# Stepwise mutation of a minibinder against cytochrome c

The target is a cytochrome c from Gammaproteobacteria, or possibly one domain of it. The site considered here is mostly helical, with a few loop residues, and mixes nonpolar side chains with polar and charged ones.

Target sequence: MKTSIVVPLLLLLFVFNLQADWREESEPSDQLENLVKLVPGTSHWMFEIGERYKNLYWAAKQGRWEFAQYQVEEIEKLIKVVQLARPKRAETAQEFIETGLPAISDGVESRNWDDFKPAFVKLNQACMTCHGKNDHAFITLPVEPLSASSPVLNLPE

Starting binder, 64 residues: ADYSEEDNKELLKLVKKIIEEGKKNGEPAEAKAFIVASFSLMGIPADSDNGQHLSKELDKYLSQ

The two are predicted to dock like this:
Amino acid sequence: MKTSIVVPLLLLLFVFNLQADWREESEPSDQLENLVKLVPGTSHWMFEIGERYKNLYWAAKQGRWEFAQYQVEEIEKLIKVVQLARPKRAETAQEFIETGLPAISDGVESRNWDDFKPAFVKLNQACMTCHGKNDHAFITLPVEPLSASSPVLNLPE
Amino acid sequence: ADYSEEDNKELLKLVKKIIEEGKKNGEPAEAKAFIVASFSLMGIPADSDNGQHLSKELDKYLSQ
Repeated sequence: MKTSIVVPLLLLLFVFNLQADWREESEPSDQLENLVKLVPGTSHWMFEIGERYKNLYWAAKQGRWEFAQYQVEEIEKLIKVVQLARPKRAETAQEFIETGLPAISDGVESRNWDDFKPAFVKLNQACMTCHGKNDHAFITLPVEPLSASSPVLNLPE
Repeated sequence: ADYSEEDNKELLKLVKKIIEEGKKNGEPAEAKAFIVASFSLMGIPADSDNGQHLSKELDKYLSQ
């Protein structure tokens, strides 16, 4: 009885032919569209923005100004991601960048709570304005967040 | 979640506009680099399978 190499080789060729990838089998006109569909929506980015908003307040309240500055920078970065990823929201995202971020940046740079707190209220108003303009007025943010997302900021005094 | 078909169509329209402007301005490599970097920021890293696929598909559009 002869061992046939042809049968094992044909099985290997069959397996290789079954390892198709959507990138190779989708129509060429669909490829860029498929890639765009993988980009997360606004709610994905707003989740992190919301966490950083709470951290910003409590970092400043505790006098942790470098950490507060870090939160402002990351909020700006994420709003710019929303501006890129969702062109429908790009105009209102730009308004937020121009009206909400300069005051809070100055408030953080002052390293002074009495300057920061009015700037944070102005940031809150900018957040709510953008939500309202995008038919999401039901998404509200507290002017005085009760806690931060970072455990270090929630430690007892 | 904002995964509406309209949002995806608007992003696709913007990507195609950037491609066409890069070709018209004689800056196709710059347009590609901007789109690849933008997708990386938007959660599709340039060195991932999907990011590398994006790069290959952009080359096809930019060579036309």

Each step makes one mutation in the running best, which is replaced only when a variant improves on it. All structures and changes in binding described here are computed predictions, not measurements.

## Step 1: Glu6 to Gln

Binder Glu6, in helix 1, loses its charge. The starting design cannot be placed reliably on the target, so its contacts are unknown. With Glu6 to Gln, predicted binding holds steady. Placement stays uncertain, and Glu6 is kept.

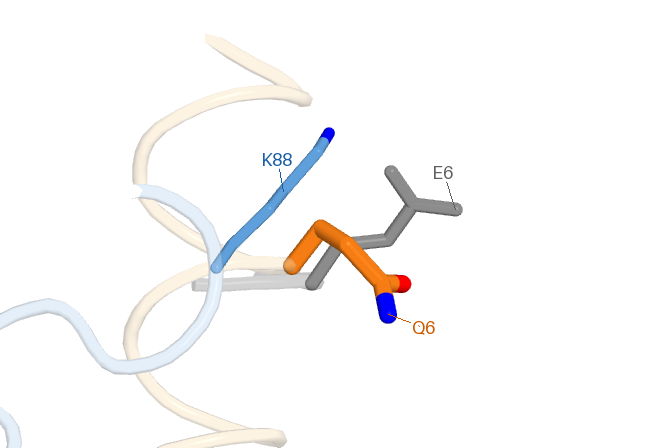
Glu6 to Gln near target Lys88, with the old side chain gray, the new one orange and the target residue blue. Each close-up shows one of several predicted models, with close polar atoms joined by dashes; the description keeps to bonds found in a majority of the models.

## Step 2: Asn50 to Ala

Binder Asn50, in helix 3, is trimmed to a methyl side chain. Against the running best, this is predicted to give a poorer binder. Neither version docks convincingly, so contacts cannot explain the loss.

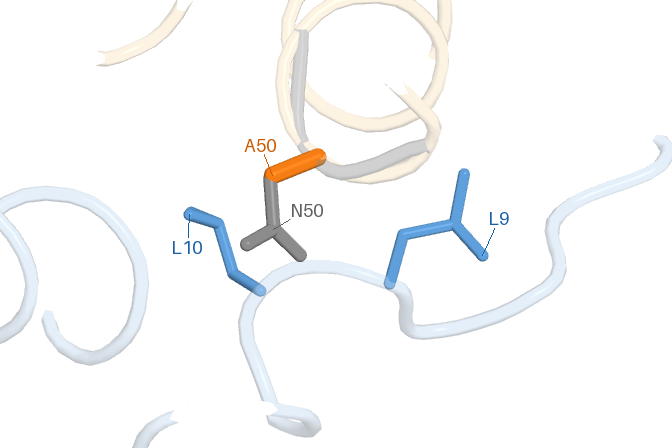
Asn50 to Ala with target Leu9 and Leu10, the old binder overlaid on the new pose.

## Step 3: Met42 to Leu

In binder helix 2, flexible Met42 becomes branched leucine. As far as binding the target goes, the mutation is predicted to be detrimental. The interface remains undefined, leaving the cause open.

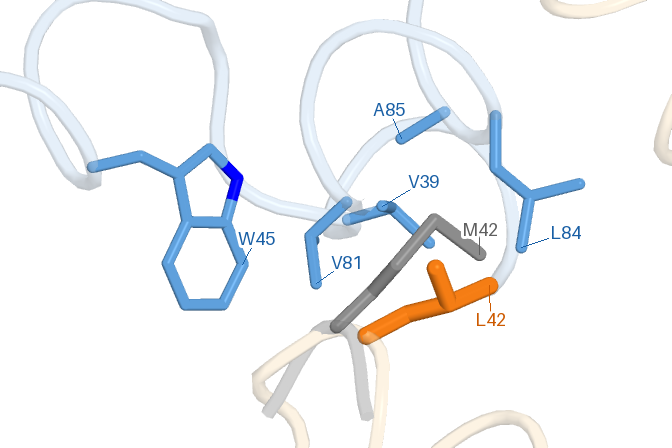
Met42 to Leu with target Val39, Trp45, Val81, Leu84 and Ala85.

## Step 4: Ile44 to His

Binder Ile44, a nonpolar loop residue, takes on a polar ring. The variant is computed to be affinity-lowering, again without a dependable model of the complex.

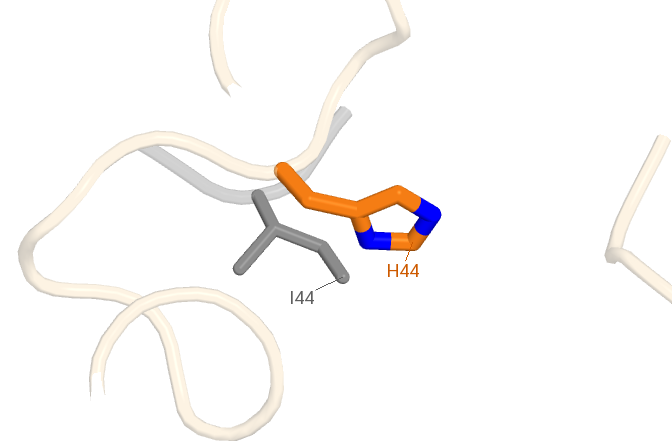
Ile44 to His, the old binder overlaid on the new pose, with no target residue close enough to draw.

## Step 5: Met42 to Arg

Binder Met42 is exchanged for a long, positively charged residue. With Met42 to Arg, predicted binding weakens. There are no trustworthy contacts to interpret.

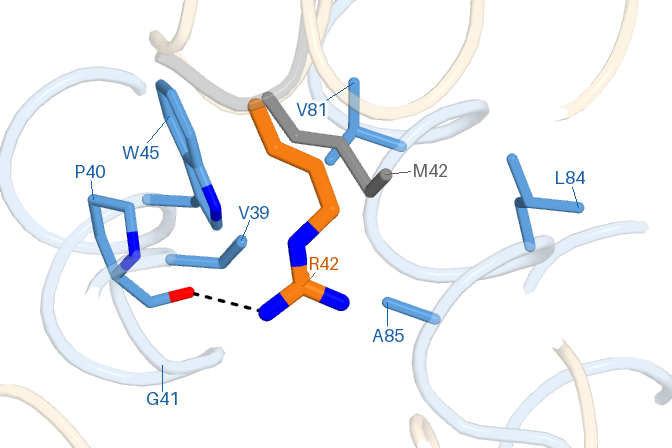
Met42 to Arg with target residues including Val39, Trp45, Leu84 and Ala85.

## Step 6: Asn50 to Arg

The small amide of binder Asn50 gives way to a bulky cation. This is expected to leave a poorer binder than the running best, and how it would sit on the target is unclear.

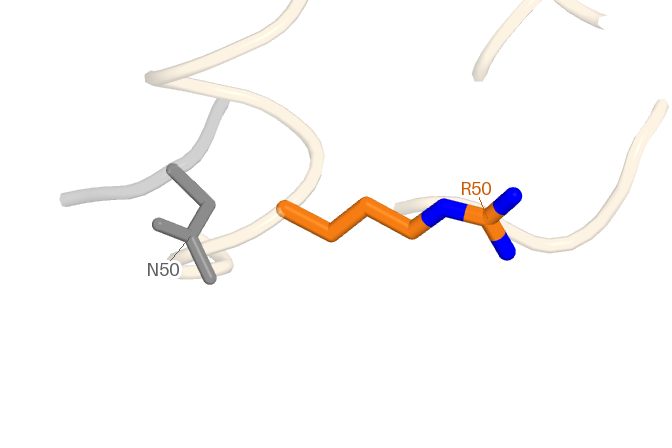
Asn50 to Arg, the old binder overlaid on the new pose, with no target residue within drawing range.

## Step 7: Ala1 to Asn

Ala1, at the binder's N terminus, gains an amide side chain. For modelled binding, the mutation is detrimental. The docking is too uncertain to say why.

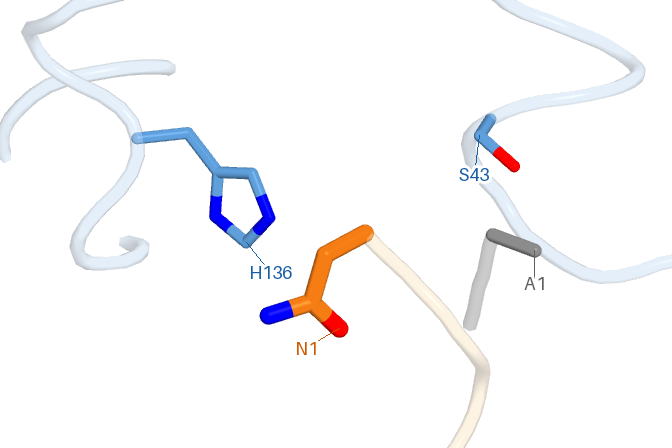
Ala1 to Asn with target Ser43 and His136.

## Step 8: Asn8 to Asp

Binder Asn8, in helix 1, acquires a negative charge at nearly the same size. The variant is predicted to be affinity-preserving, with its placement unresolved. The starting design is still the running best.

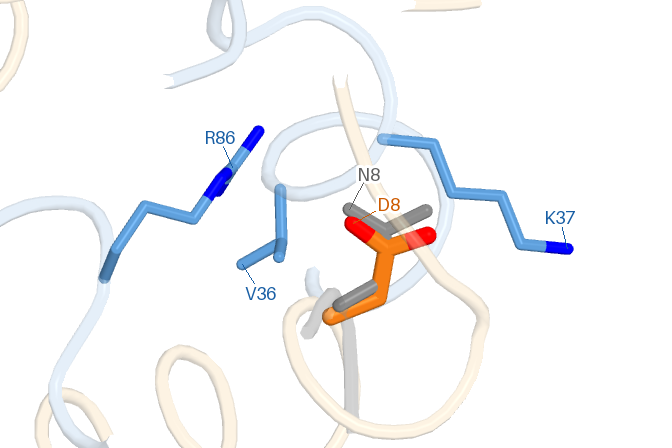
Asn8 to Asp with target Val36, Lys37 and Arg86.

## Step 9: Tyr3 to Asn

Binder Tyr3, whose contacts are unknown, sits in the N-terminal loop and trades its aromatic ring for a small amide. With Tyr3 to Asn, predicted binding improves greatly, and the variant becomes the running best.

The binder now has a well-defined position. Its Asn3 hydrogen-bonds to the backbone of target Gly41 and to target Arg86, both loop residues. A short amide that can donate and accept hydrogen bonds probably fits between them better than bulky tyrosine.

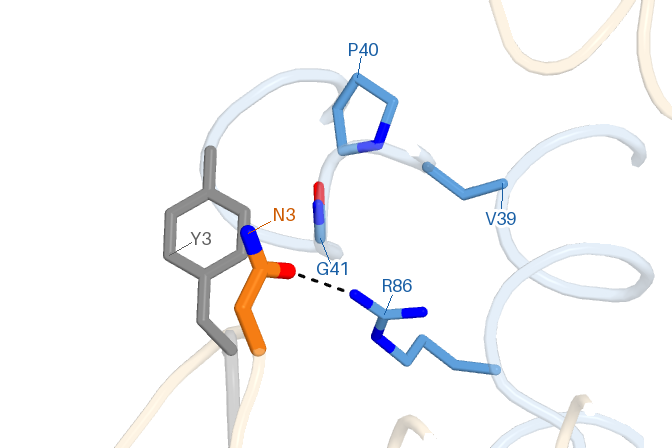
Tyr3 to Asn with target Val39, Pro40, Gly41 and Arg86.

## Step 10: Glu57 to Leu

Binder Glu57, in helix 3, rests against target Gln31. Against the running best, Glu57 to Leu is predicted to make a better binder, and it is carried forward.

Leu57 still meets target Gln31 and adds Pro28 and Leu32, a nonpolar patch that likely suits leucine better than a carboxylate. Elsewhere, binder Val15 gains contact with target Leu32, binder Asn50 meets target Leu35, and binder Lys16 hydrogen-bonds to target Ser29. A salt bridge from binder Asp2 to target Arg86 is lost.

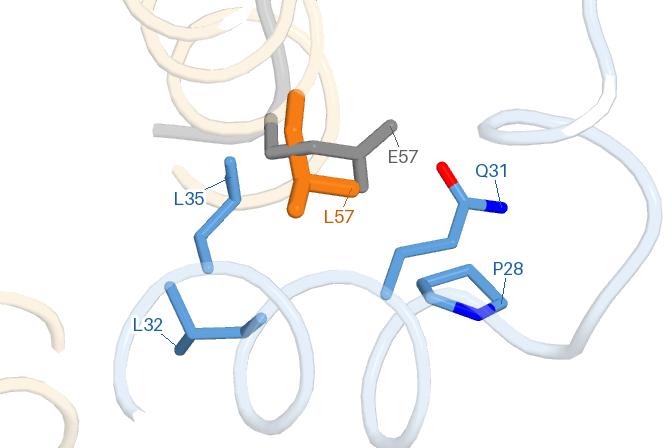
Glu57 to Leu with target Pro28, Gln31, Leu32 and Leu35.

## Step 11: Leu14 to Lys

Binder Leu14, in helix 1, only grazes target Leu84 and Pro87. As far as predicted binding goes, Leu14 to Lys is beneficial, so it joins the running best.

Lys14 is just as peripheral, brushing target Gln83 and Pro87, so the contacts do not explain the gain. Lysine may simply be better suited to a position at the solvent-facing edge.

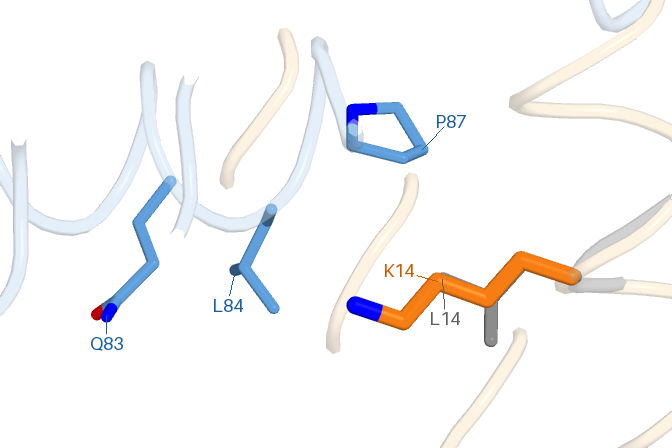
Leu14 to Lys with target Gln83, Leu84 and Pro87.

## Step 12: Lys16 to Leu

Binder Lys16, in helix 1, hydrogen-bonds to target Ser29. The leucine variant is modelled as affinity-lowering and is set aside.

Leu16 lies against target Leu32 but gives up the hydrogen bond, and binder Asp7 loses its salt bridge to target Arg86. The added nonpolar contact apparently does not repay these polar losses.

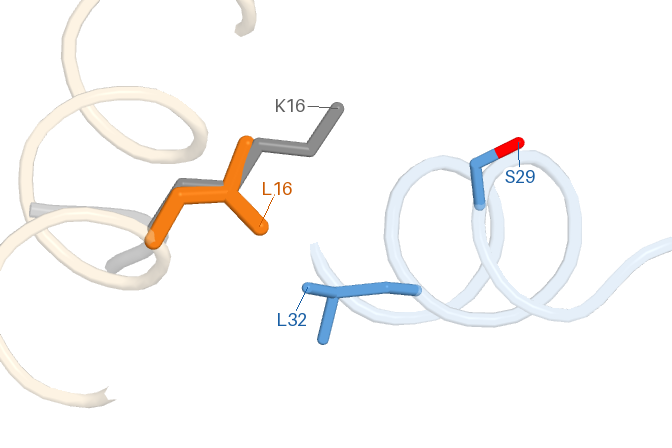
Lys16 to Leu with target Ser29 and Leu32.

## Step 13: Asn50 to Asp

Binder Asn50 now hydrogen-bonds to target Arg23 and touches target Leu35 and Leu38. With Asn50 to Asp, computed binding holds steady, so asparagine stays.

Asp50 forms a salt bridge with Arg23 and keeps Leu38 but not Leu35, perhaps an even trade. A short polar partner for Arg23 seems preferred. That would also fit the alanine and arginine results, though those arose in a design of uncertain placement.

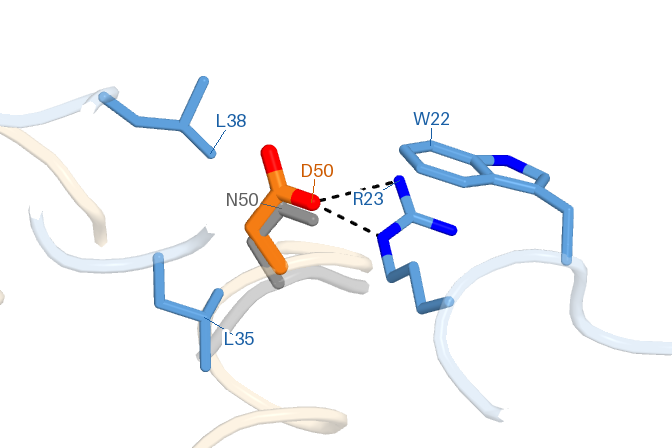
Asn50 to Asp with target Trp22, Arg23, Leu35 and Leu38.

## Step 14: Met42 to Ile

Binder Met42 now nestles against target Val39, Leu84 and Ala85. Isoleucine is predicted to leave a poorer binder than the running best and is not kept.

Ile42 touches the same residues. Binder Glu6 gains a salt bridge to target Lys88 and binder Ile44 reaches target Val39, but binder Asp7 loses its bridges to target Arg86 and Lys88. Since leucine and arginine also fare worse, this spot may favor a chain that is both unbranched and nonpolar.

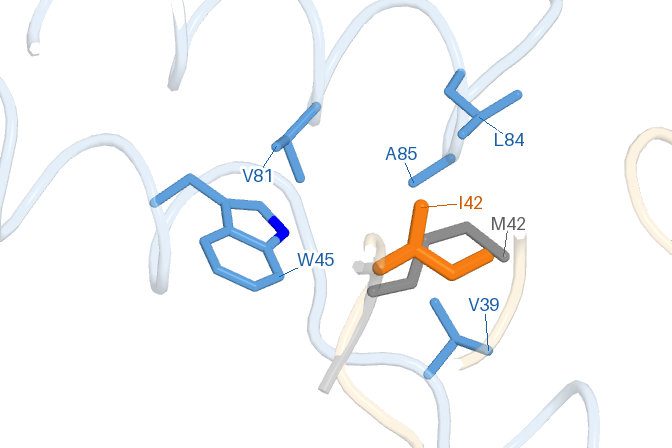
Met42 to Ile with target Val39, Trp45, Val81, Leu84 and Ala85.

## Step 15: Tyr61 to Glu

Binder Tyr61, in helix 3, covers target Pro28 and Leu32 and hydrogen-bonds to the target backbone at Pro28 and Ser29. For binding, Tyr61 to Glu is expected to be detrimental, and tyrosine stays.

Glu61 scarcely reaches Pro28. Farther off, binder Asp7 loses its salt bridges and binder Glu10 its contact with target Pro87. Glutamate probably cannot replace a ring that supplies both nonpolar surface and a hydrogen-bond donor.

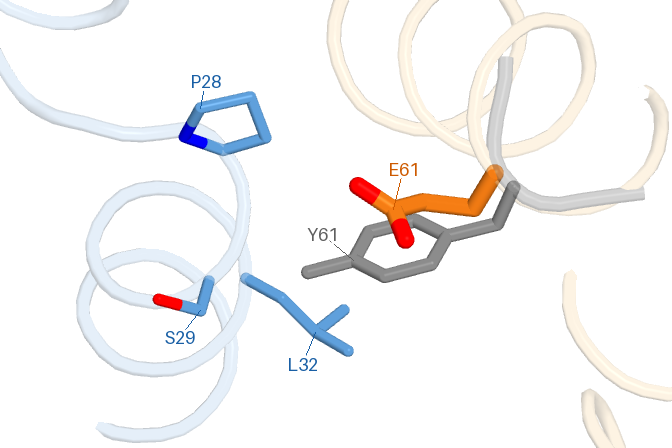
Tyr61 to Glu with target Pro28, Ser29 and Leu32.

## Step 16: Asn8 to Gln

Binder Asn8, which now leans on target Lys37, is lengthened by one methylene. The variant is predicted to be affinity-preserving, and the running best is unchanged.

Gln8 keeps that contact, while binder Asn3 shifts its backbone hydrogen bonding from target Gly41 to Lys37 and Val39. Together with the aspartate result, this suggests that position 8 tolerates similar polar residues.

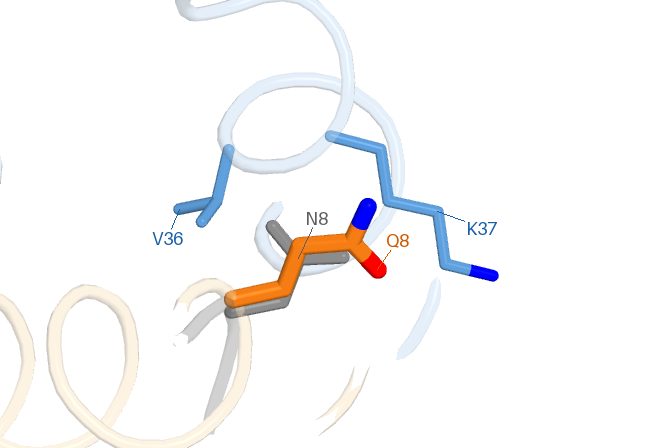
Asn8 to Gln with target Val36 and Lys37.

## Step 17: Leu11 to Ile

Binder Leu11, in helix 1, presses against target Val36 and Val39. With Leu11 to Ile, predicted binding weakens sharply, so leucine is retained.

Ile11 keeps target Val36 but exchanges Val39 for Ala85 and Pro87. Binder Asp7 loses its salt bridges to target Arg86 and Lys88, instead touching Pro87 and hydrogen-bonding to the Lys88 backbone. Binder Asn8 picks up target Val36. Moving the branch point nearer the backbone likely changes how helix 1 seats, at a cost the new contacts do not offset.

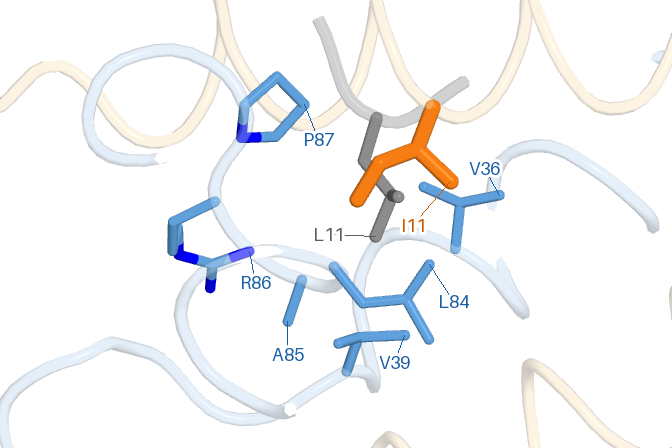
Leu11 to Ile with target residues including Val36, Val39, Ala85 and Pro87.

## The resulting design

The overall best carries Tyr3 to Asn, Leu14 to Lys and Glu57 to Leu. It is predicted to bind far better than the start, through a confidently modelled interface.

Final sequence: ADNSEEDNKELLKKVKKIIEEGKKNGEPAEAKAFIVASFSLMGIPADSDNGQHLSKLLDKYLSQ

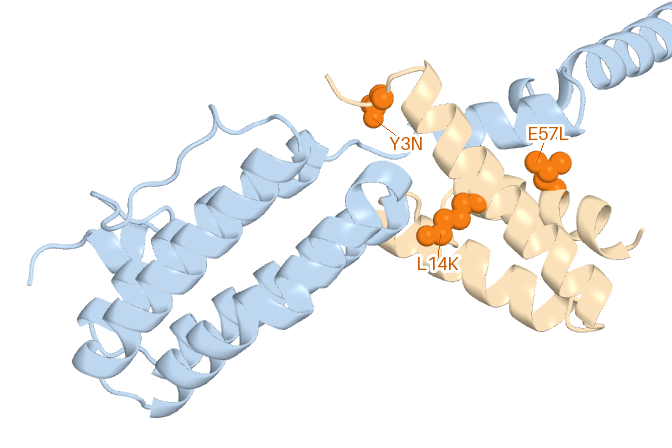
The whole final complex, with the target pale blue, the binder pale orange and the side chains that differ from the start as orange spheres.

## What this target wants from a binder

The predictions favor a nonpolar face over target Pro28, Leu32, Leu35, Val36 and Val39. Binder Leu11, Met42, Leu57 and Tyr61 supply it, along with the untested Leu12, Val15, Phe39 and Leu54, while binder Ile44 covers neighboring target Leu38. Shape appears to matter as well as hydrophobicity, with leucine preferred at 11 and methionine at 42.

Around that face, they favor specific polar partners on the binder: a small amide at 3 for target Gly41 and Arg86, lysine at 16 for target Ser29, and asparagine or aspartate at 50 for target Arg23. Binder Asp7 is never mutated, but its salt bridges to target Arg86 and Lys88 look worth preserving, since several poorer variants disrupt them. At the binder's edge, lysine is preferred to leucine at 14, and position 8 accepts similar polar residues.

The predictions argue against tyrosine at binder position 3, isoleucine at 11, branched or positively charged residues at 42, and glutamate at 57 or 61. They also disfavor asparagine at 1, histidine at 44, alanine or arginine at 50, and trading the hydrogen bond at 16 for more nonpolar contact.